Editing a minibinder against a DMP19-family protein

The target is a DNA mimic protein DMP19 C-terminal domain-containing protein from Mycobacteriales: MSTYDERLLDLGARASEVIDDETNLDGDMHDLVYTTVLAANFEYQVKNGGFEQLIYNAGTERLEQYDDLLSALNAPVALSYYRRAIARCAEDVNDFERFMATYPAEPTRLGVDIMQIGVEYLTGAVPFASEIGDFMDHAEASLPPRKA

The starting design is a 69-residue minibinder: MFRFKDASEEEKKKAREFLKELAKEFLEFEDKHKDDPDFQSGKIYLGRILAVYPEEDLPESVREALKKL

The predicted pose of the binder on its target:
Amino acid sequence: MSTYDERLLDLGARASEVIDDETNLDGDMHDLVYTTVLAANFEYQVKNGGFEQLIYNAGTERLEQYDDLLSALNAPVALSYYRRAIARCAEDVNDFERFMATYPAEPTRLGVDIMQIGVEYLTGAVPFASEIGDFMDHAEASLPPRKA
Amino acid sequence: MFRFKDASEEEKKKAREFLKELAKEFLEFEDKHKDDPDFQSGKIYLGRILAVYPEEDLPESVREALKKL
């Protein structure tokens, strides 16, 4: 079984191609494309490298946007685990700075702690895609298909 | 939640630039990994954990969970 939700990744690709080919989306289509690409990004980052990869690759702005995304999509399980990981990062600025400076080359206690949170999430009963099914139905109906 | 239609022109410009960068990242990720057997399995994450963290430093619950990925 694939570890990624293939429906969500396909929607992410469809949304990404809309942006790549179009420069002037209306407000509702822009918000749909943005939300879909960010959701697909969350899916692949967490499944590829856990919360440690997600957090390491994100800037401050994207970390806030993940929180907004998970809240807006009504994904309470994903949101709860994500916020636990962020709360751990916020406990000590020096530990977080050391994690960001050494990941992935050297382990840190912070890195292990947020990895454990992500492993609990990924092995848990409620995957991300199961929480956002209504959104994916809407996106699938609204986005153009992939180019041949 | 951000609403593009309600944003100022400056906010709209920043949102478009961010979205273009995000979409580019996703398509590059997909192109790089779409047909990679490791991309479609949990082995990528397991390999990264074991390459960075000595096994003795991992919590036992994490070590057990990783056997299932």

The site is mostly helical. The binder's first helix lies along target Ile19, Tyr34 and Tyr44, its N-terminal loop reaches target Asp31, and its third helix meets target Glu52 and Met115. All structures and binding outcomes here are computed, and none has been tested by experiment. Each mutant is compared with the template, the best design so far.

For Q40L, the model expects binding to rise. In the binder's second helix, Gln40 only grazes target Ser2, Thr3 and Tyr4, and leucine merely brushes Thr3, so local contacts do not explain the gain. This mutant becomes the template.

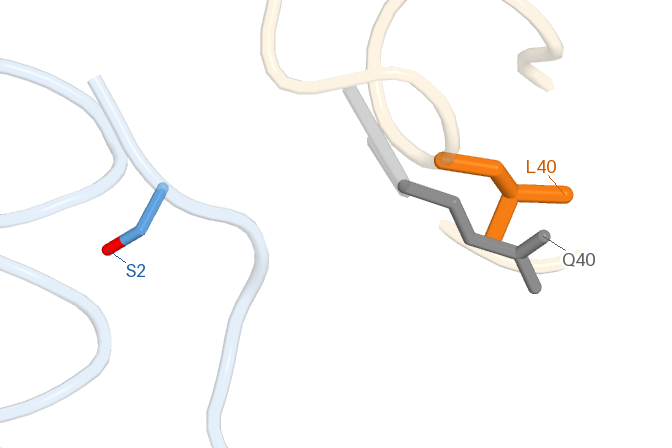
Q40L near target Ser2, with the old side chain gray, the new one orange and the target blue. Dashes in these pictures mark polar contacts in a single prediction; the text goes by what most predictions agree on, which may be fewer bonds.

The edits L19F/F29I/R48Q leave the predicted hold neither tighter nor looser. Binder position 19 keeps target Tyr34 and Val37 but loses Ile19, His30 and Val33, position 29 loses target Leu9, and position 48 gives up its hydrogen bond to target Gln53. New contacts elsewhere may compensate. The template stays.

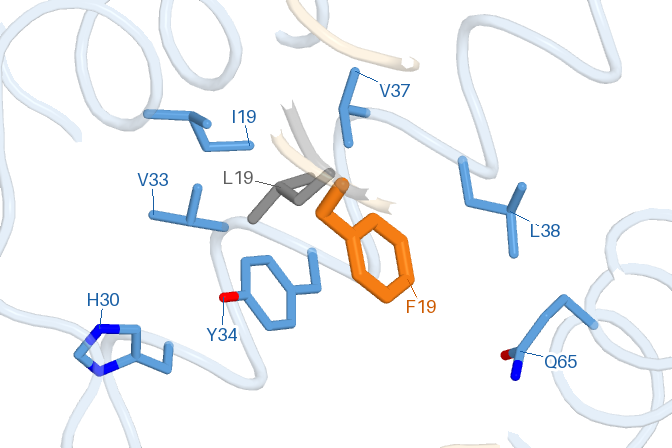
L19F among target Ile19, His30, Tyr34 and Val37.

In predicted binding, the M1D/F2W mutant is impaired. In the binder's N-terminal loop, tryptophan spreads over target Tyr34, Thr35 and Leu69, where phenylalanine only skimmed Asp31. Aspartate, however, loses methionine's packing against target Ala72, and its charge may suit that nonpolar spot poorly. Neither edit is kept.

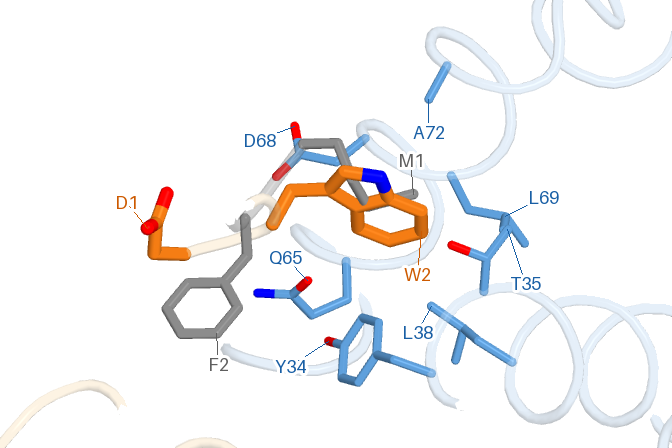
M1D/F2W beside target Tyr34, Thr35, Leu69 and Ala72.

When F18I/L19G is introduced into the template, modelled binding improves. In the first helix, binder Ile18 retains target Tyr34 and Gln65 but loses Arg62, while Gly19 surrenders nearly all of leucine's packing. Binder Met1 gains a backbone hydrogen bond to target Ala72. Less bulk may let the binder settle differently, though neither edit can be credited alone. Both carry forward.

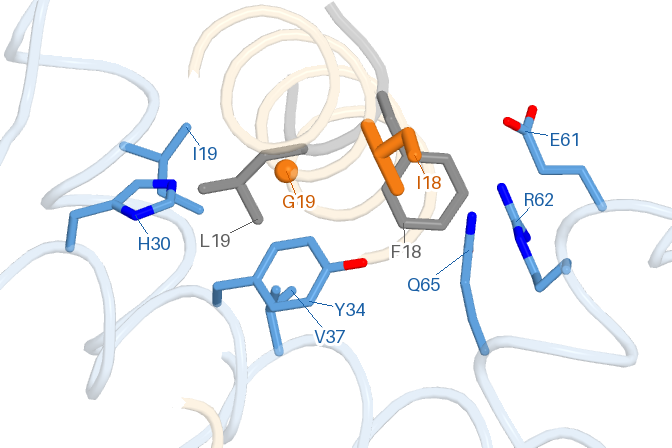
F18I/L19G facing target Ile19, Tyr34, Arg62 and Gln65.

The model estimates that F2N/R16Y diminishes binding. In this template, binder Phe2 lies against target Tyr34, Leu38 and Leu69, and asparagine trades that patch for hydrogen bonds to Asp28 and Asp31. Binder Tyr16 touches more of the loop around target Asn24 than arginine does, but perhaps too little to repay the lost nonpolar burial. The pair is dropped.

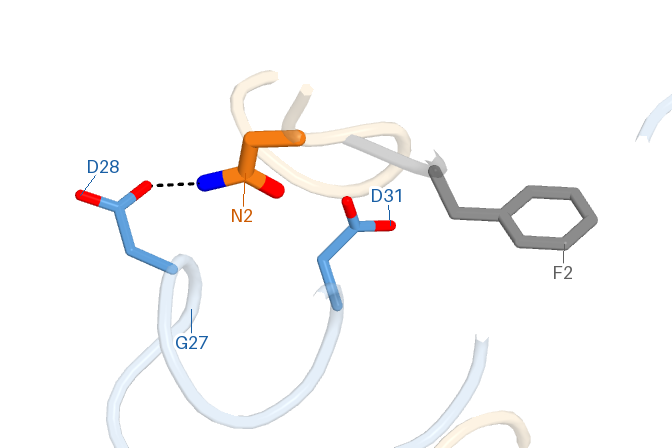
F2N near target Asp28 and Asp31, with the old binder laid onto the new pose.

With L27T/F29Y, the predicted hold is far looser, and the binder cannot be placed reliably. In the template's first helix, Leu27 rests on target Ser16, and Phe29 on target Tyr4 and Tyr44. Threonine may weaken the helix, or the added hydroxyl may fit poorly among the rings. Both edits are discarded.

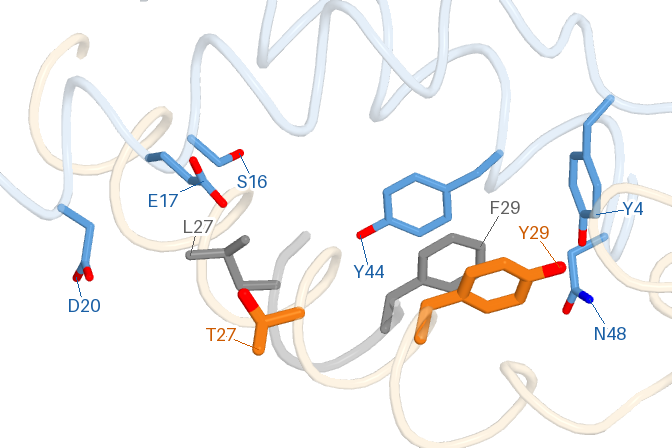
L27T/F29Y laid onto the earlier pose, near target Tyr4, Ser16 and Tyr44.

In computed binding, the F2R/A15V/Y45M mutant is severely impaired, with no dependable bound structure. Binder Ala15 has little contact to lose, but Phe2 covers a largely nonpolar patch, and Tyr45 lies over target Gly49 and Gly50 while hydrogen bonding to Glu52. Losing either ring could be responsible. The template stands.

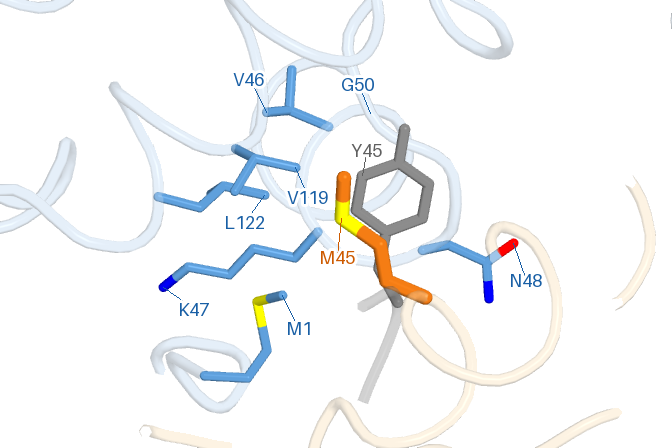
Y45M with target Asn48, Gly50, Val119 and Leu122.

When F39K enters the template, predicted binding declines sharply. Phe39, in the binder's second helix, packs against target Tyr4, whereas lysine scarcely reaches Tyr4 or Asn48. A flexible, charged chain apparently cannot replace this ring-to-ring contact, and the edit is rejected.

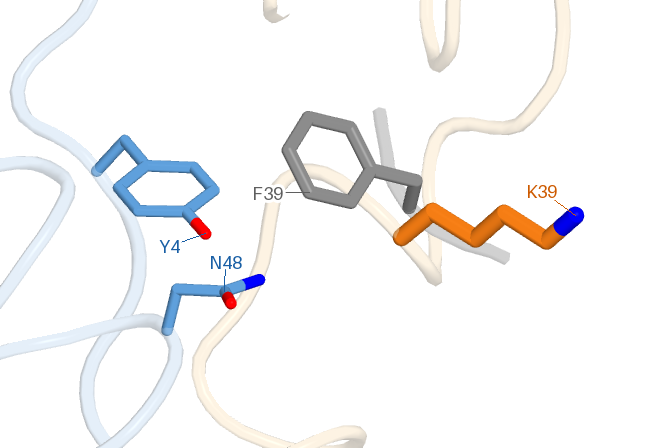
F39K beside target Tyr4 and Asn48.

For D57E, the model expects binding to hold. This binder loop residue keeps its charge and stays peripheral, brushing target Val112 before and both Pro107 and Val112 after. The template keeps aspartate.

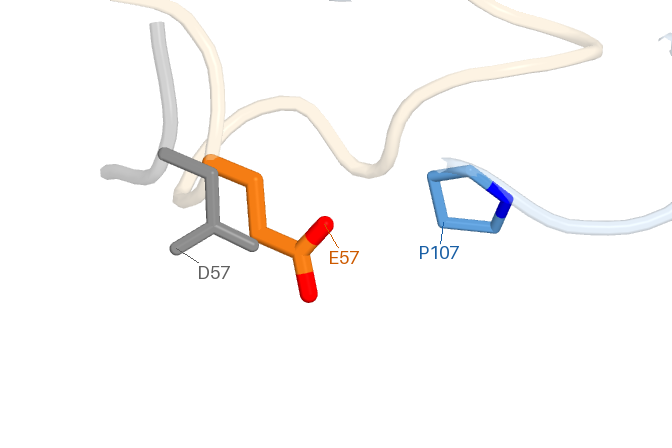
D57E near target Pro107.

The edits A15Y/G47K/D57E make the predicted hold tighter. Binder Tyr15, in the first helix, packs against target Tyr34, which alanine hardly reached, while positions 47 and 57 make no lasting contact. Aromatic packing is a plausible contributor, but this mutant does not isolate it. All three edits join the template.

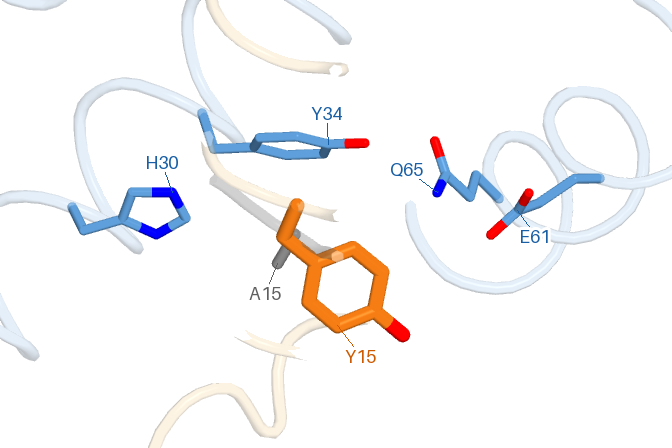
A15Y among target His30, Tyr34, Glu61 and Gln65.

In predicted binding, the A7M mutant is unchanged. Neither side chain at this binder loop position engages the target, so the extra nonpolar surface probably goes unused. The edit is left out.

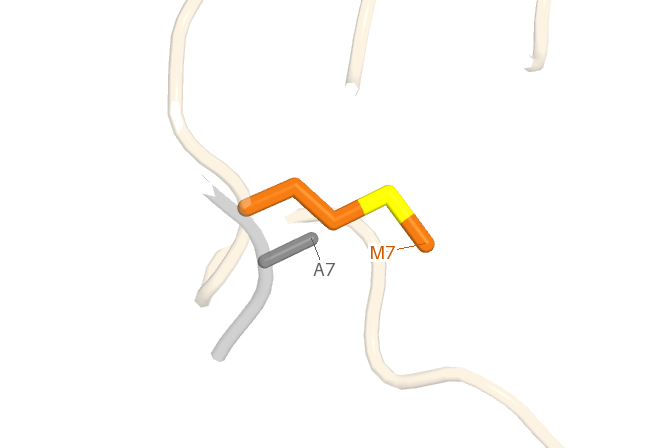
A7M, with no target residue close enough to draw.

When I44Q/L58Q/L66I is introduced, modelled binding improves. In the third helix, binder Gln44 hydrogen bonds to target Asn48, which isoleucine only skirted. Binder position 58 loses its packing on target Met115, and position 66 remains off the interface. Pairing amide with amide may supply the gain, although the edits are not separated. This mutant becomes the template.

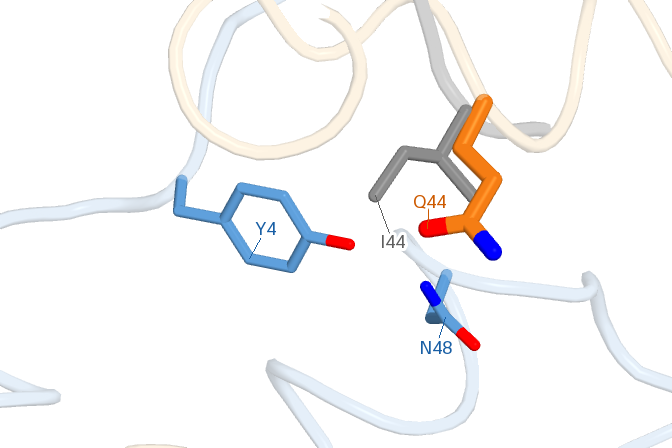
I44Q beside target Tyr4 and Asn48.

The model estimates that G19Q does not change binding. Glutamine restores the first helix's packing against target Ile19, His30, Val33 and Tyr34, and hydrogen bonds to the His30 backbone. Filling this space seems to bring no net benefit, so glycine stays.

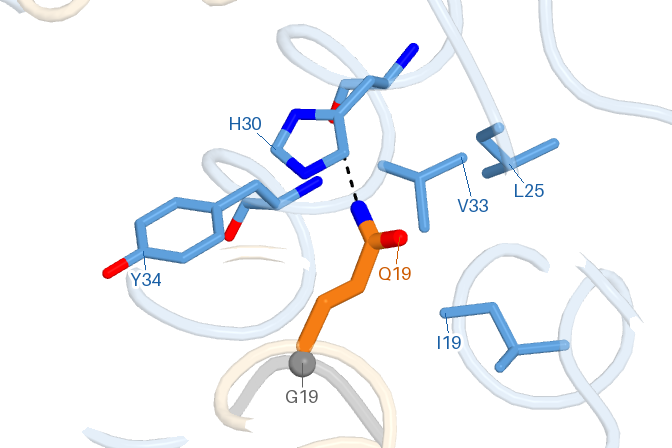
G19Q among target Ile19, His30, Val33 and Tyr34.

With F26T/I49L, the predicted hold is far looser, and no trustworthy complex emerges. Binder Phe26 normally sits over target Gly12, Ala13 and Ala40, flanked by Leu9 and Tyr44. Those small residues leave a hollow that threonine probably cannot fill, though reshaping binder Ile49 against target Met115 may also cost something. Neither edit is kept.

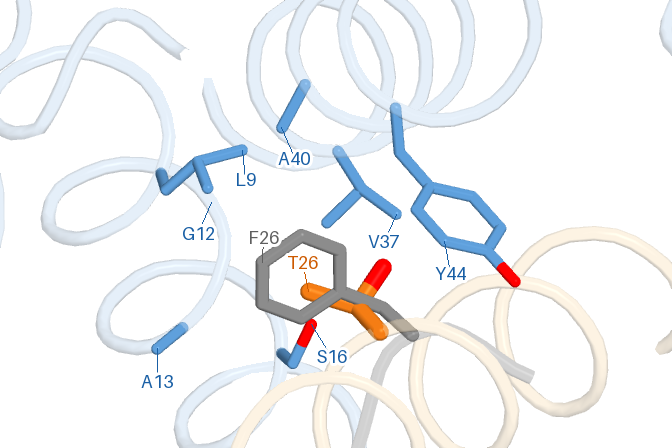
F26T with target Leu9, Gly12, Ala13, Ala40 and Tyr44.

In computed binding, the Y45K mutant is greatly impaired. Binder Tyr45 covers target Asn48, Gly49, Gly50 and Leu122 and hydrogen bonds to Glu52. Lysine instead lies against target Met115 and Val119, and the binder shifts. The exposed backbone of the glycines likely suits a flat ring. Tyrosine is retained.

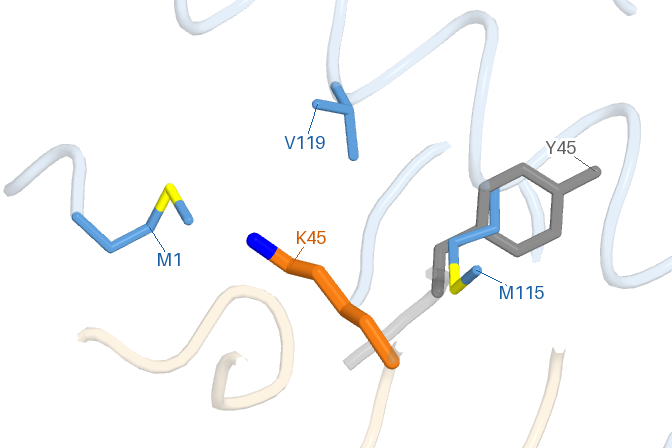
Y45K near target Met115 and Val119, with the old binder laid onto the new pose.

For M1H/V52K/Y53R, the model expects binding to fall steeply. Binder position 1 loses target Leu69 and Ala72, and position 52 loses target Pro107. Binder Tyr53 had bonded to target Glu52 and covered Pro107, Val112 and Met115, a surface that arginine only grazes. Positive charges seem ill suited to that nonpolar patch, although the blame cannot be apportioned. The mutant is discarded.

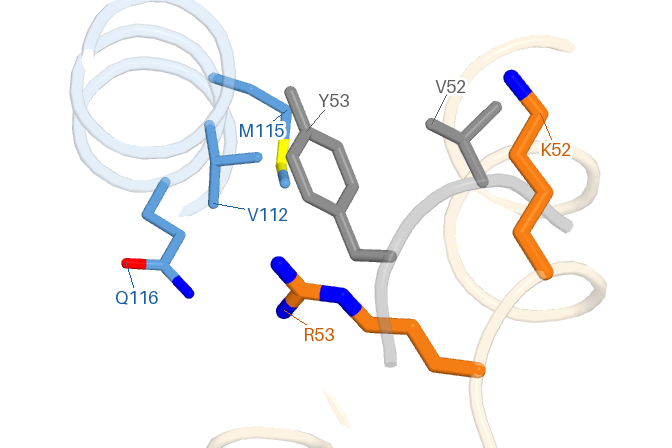
V52K/Y53R near target Val112, Met115 and Gln116, with the old binder laid onto the new pose.

The edit R3M leaves the predicted hold neither tighter nor looser. Arginine hardly meets target Asp31, whereas methionine nestles against target Tyr34, Leu38 and Leu69. Binder Met1, Phe4 and Lys12 lose contacts, however, which suggests an even exchange. The template stays.

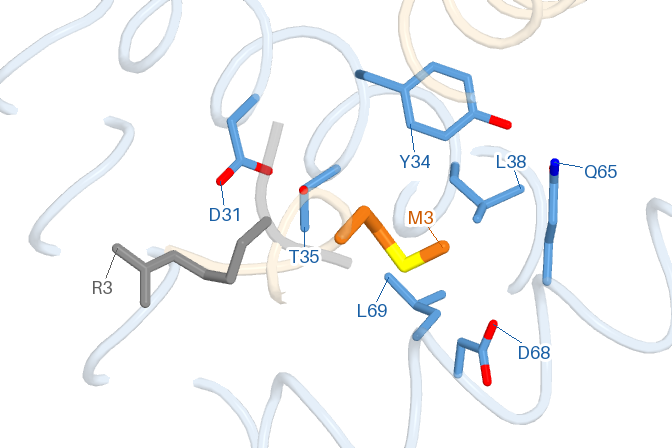
R3M near target Tyr34, Leu38 and Leu69, with the old binder laid onto the new pose.

In predicted binding, the F4Y/Y15A mutant is unchanged. Binder Tyr4 keeps phenylalanine's contacts with target His30 and Asp31, while Ala15 loses the packing on target Tyr34 and a hydrogen bond to Glu61. Either binder Tyr15 matters less than its contacts suggest or Tyr4 compensates. The pair is not adopted.

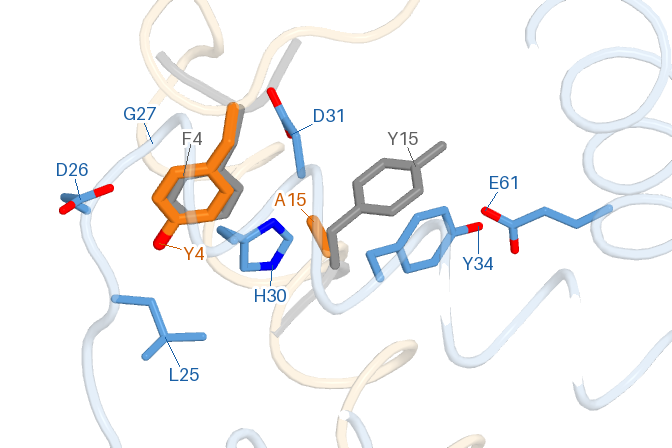
F4Y/Y15A with target His30, Asp31, Tyr34 and Glu61.

When M1Y/K20M/E30D is introduced, modelled binding declines drastically, and the binder's position becomes uncertain. In the template, Met1 touches target Leu69 and Ala72, Lys20 rests on target Ile19, and Glu30 forms a salt bridge with target Arg146. The shorter aspartate might miss that partner, but the cause is unresolved. These edits are dropped.

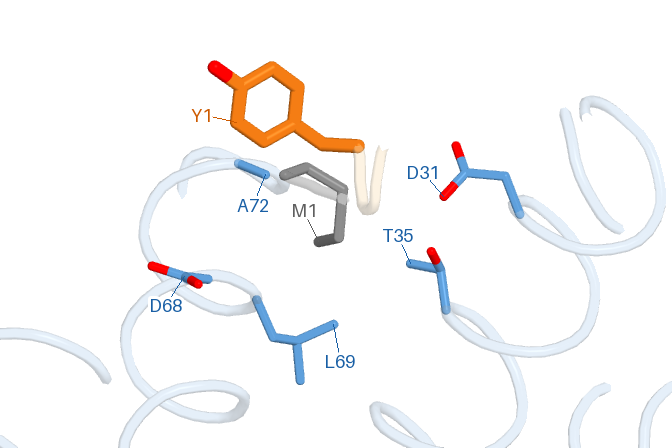
M1Y near target Asp31, Leu69 and Ala72.

The best design overall carries A15Y/F18I/L19G/Q40L/I44Q/G47K/D57E/L58Q/L66I. Its interface is modelled with confidence, and it is predicted to bind far better than the start: MFRFKDASEEEKKKYREIGKELAKEFLEFEDKHKDDPDFLSGKQYLKRILAVYPEEEQPESVREAIKKL

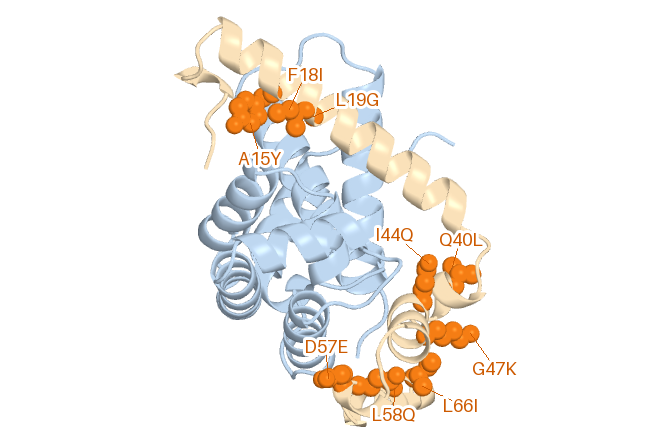
The final complex, with the target pale blue, the binder pale orange and the changed side chains as orange spheres.

The predictions favor a binder anchored by aromatic side chains. The clearest cases are binder Phe39 against target Tyr4, and binder Tyr45 across target Gly49 and Gly50 with a hydrogen bond to Glu52. Combined edits suggest, less directly, keeping binder Phe26 in its hollow, Phe29 against target Tyr44, Tyr53 on the patch around target Met115, and the nonpolar Met1 and Phe2 at the N terminus.

Around these anchors, the favored binder has an amide at position 44 for target Asn48 and retains Glu30 opposite target Arg146. Binder positions 15 and 19 accept both small and larger residues, and extra contacts there do not assure better predicted binding. The main thing to avoid is replacing an anchoring ring with a charged or small polar side chain.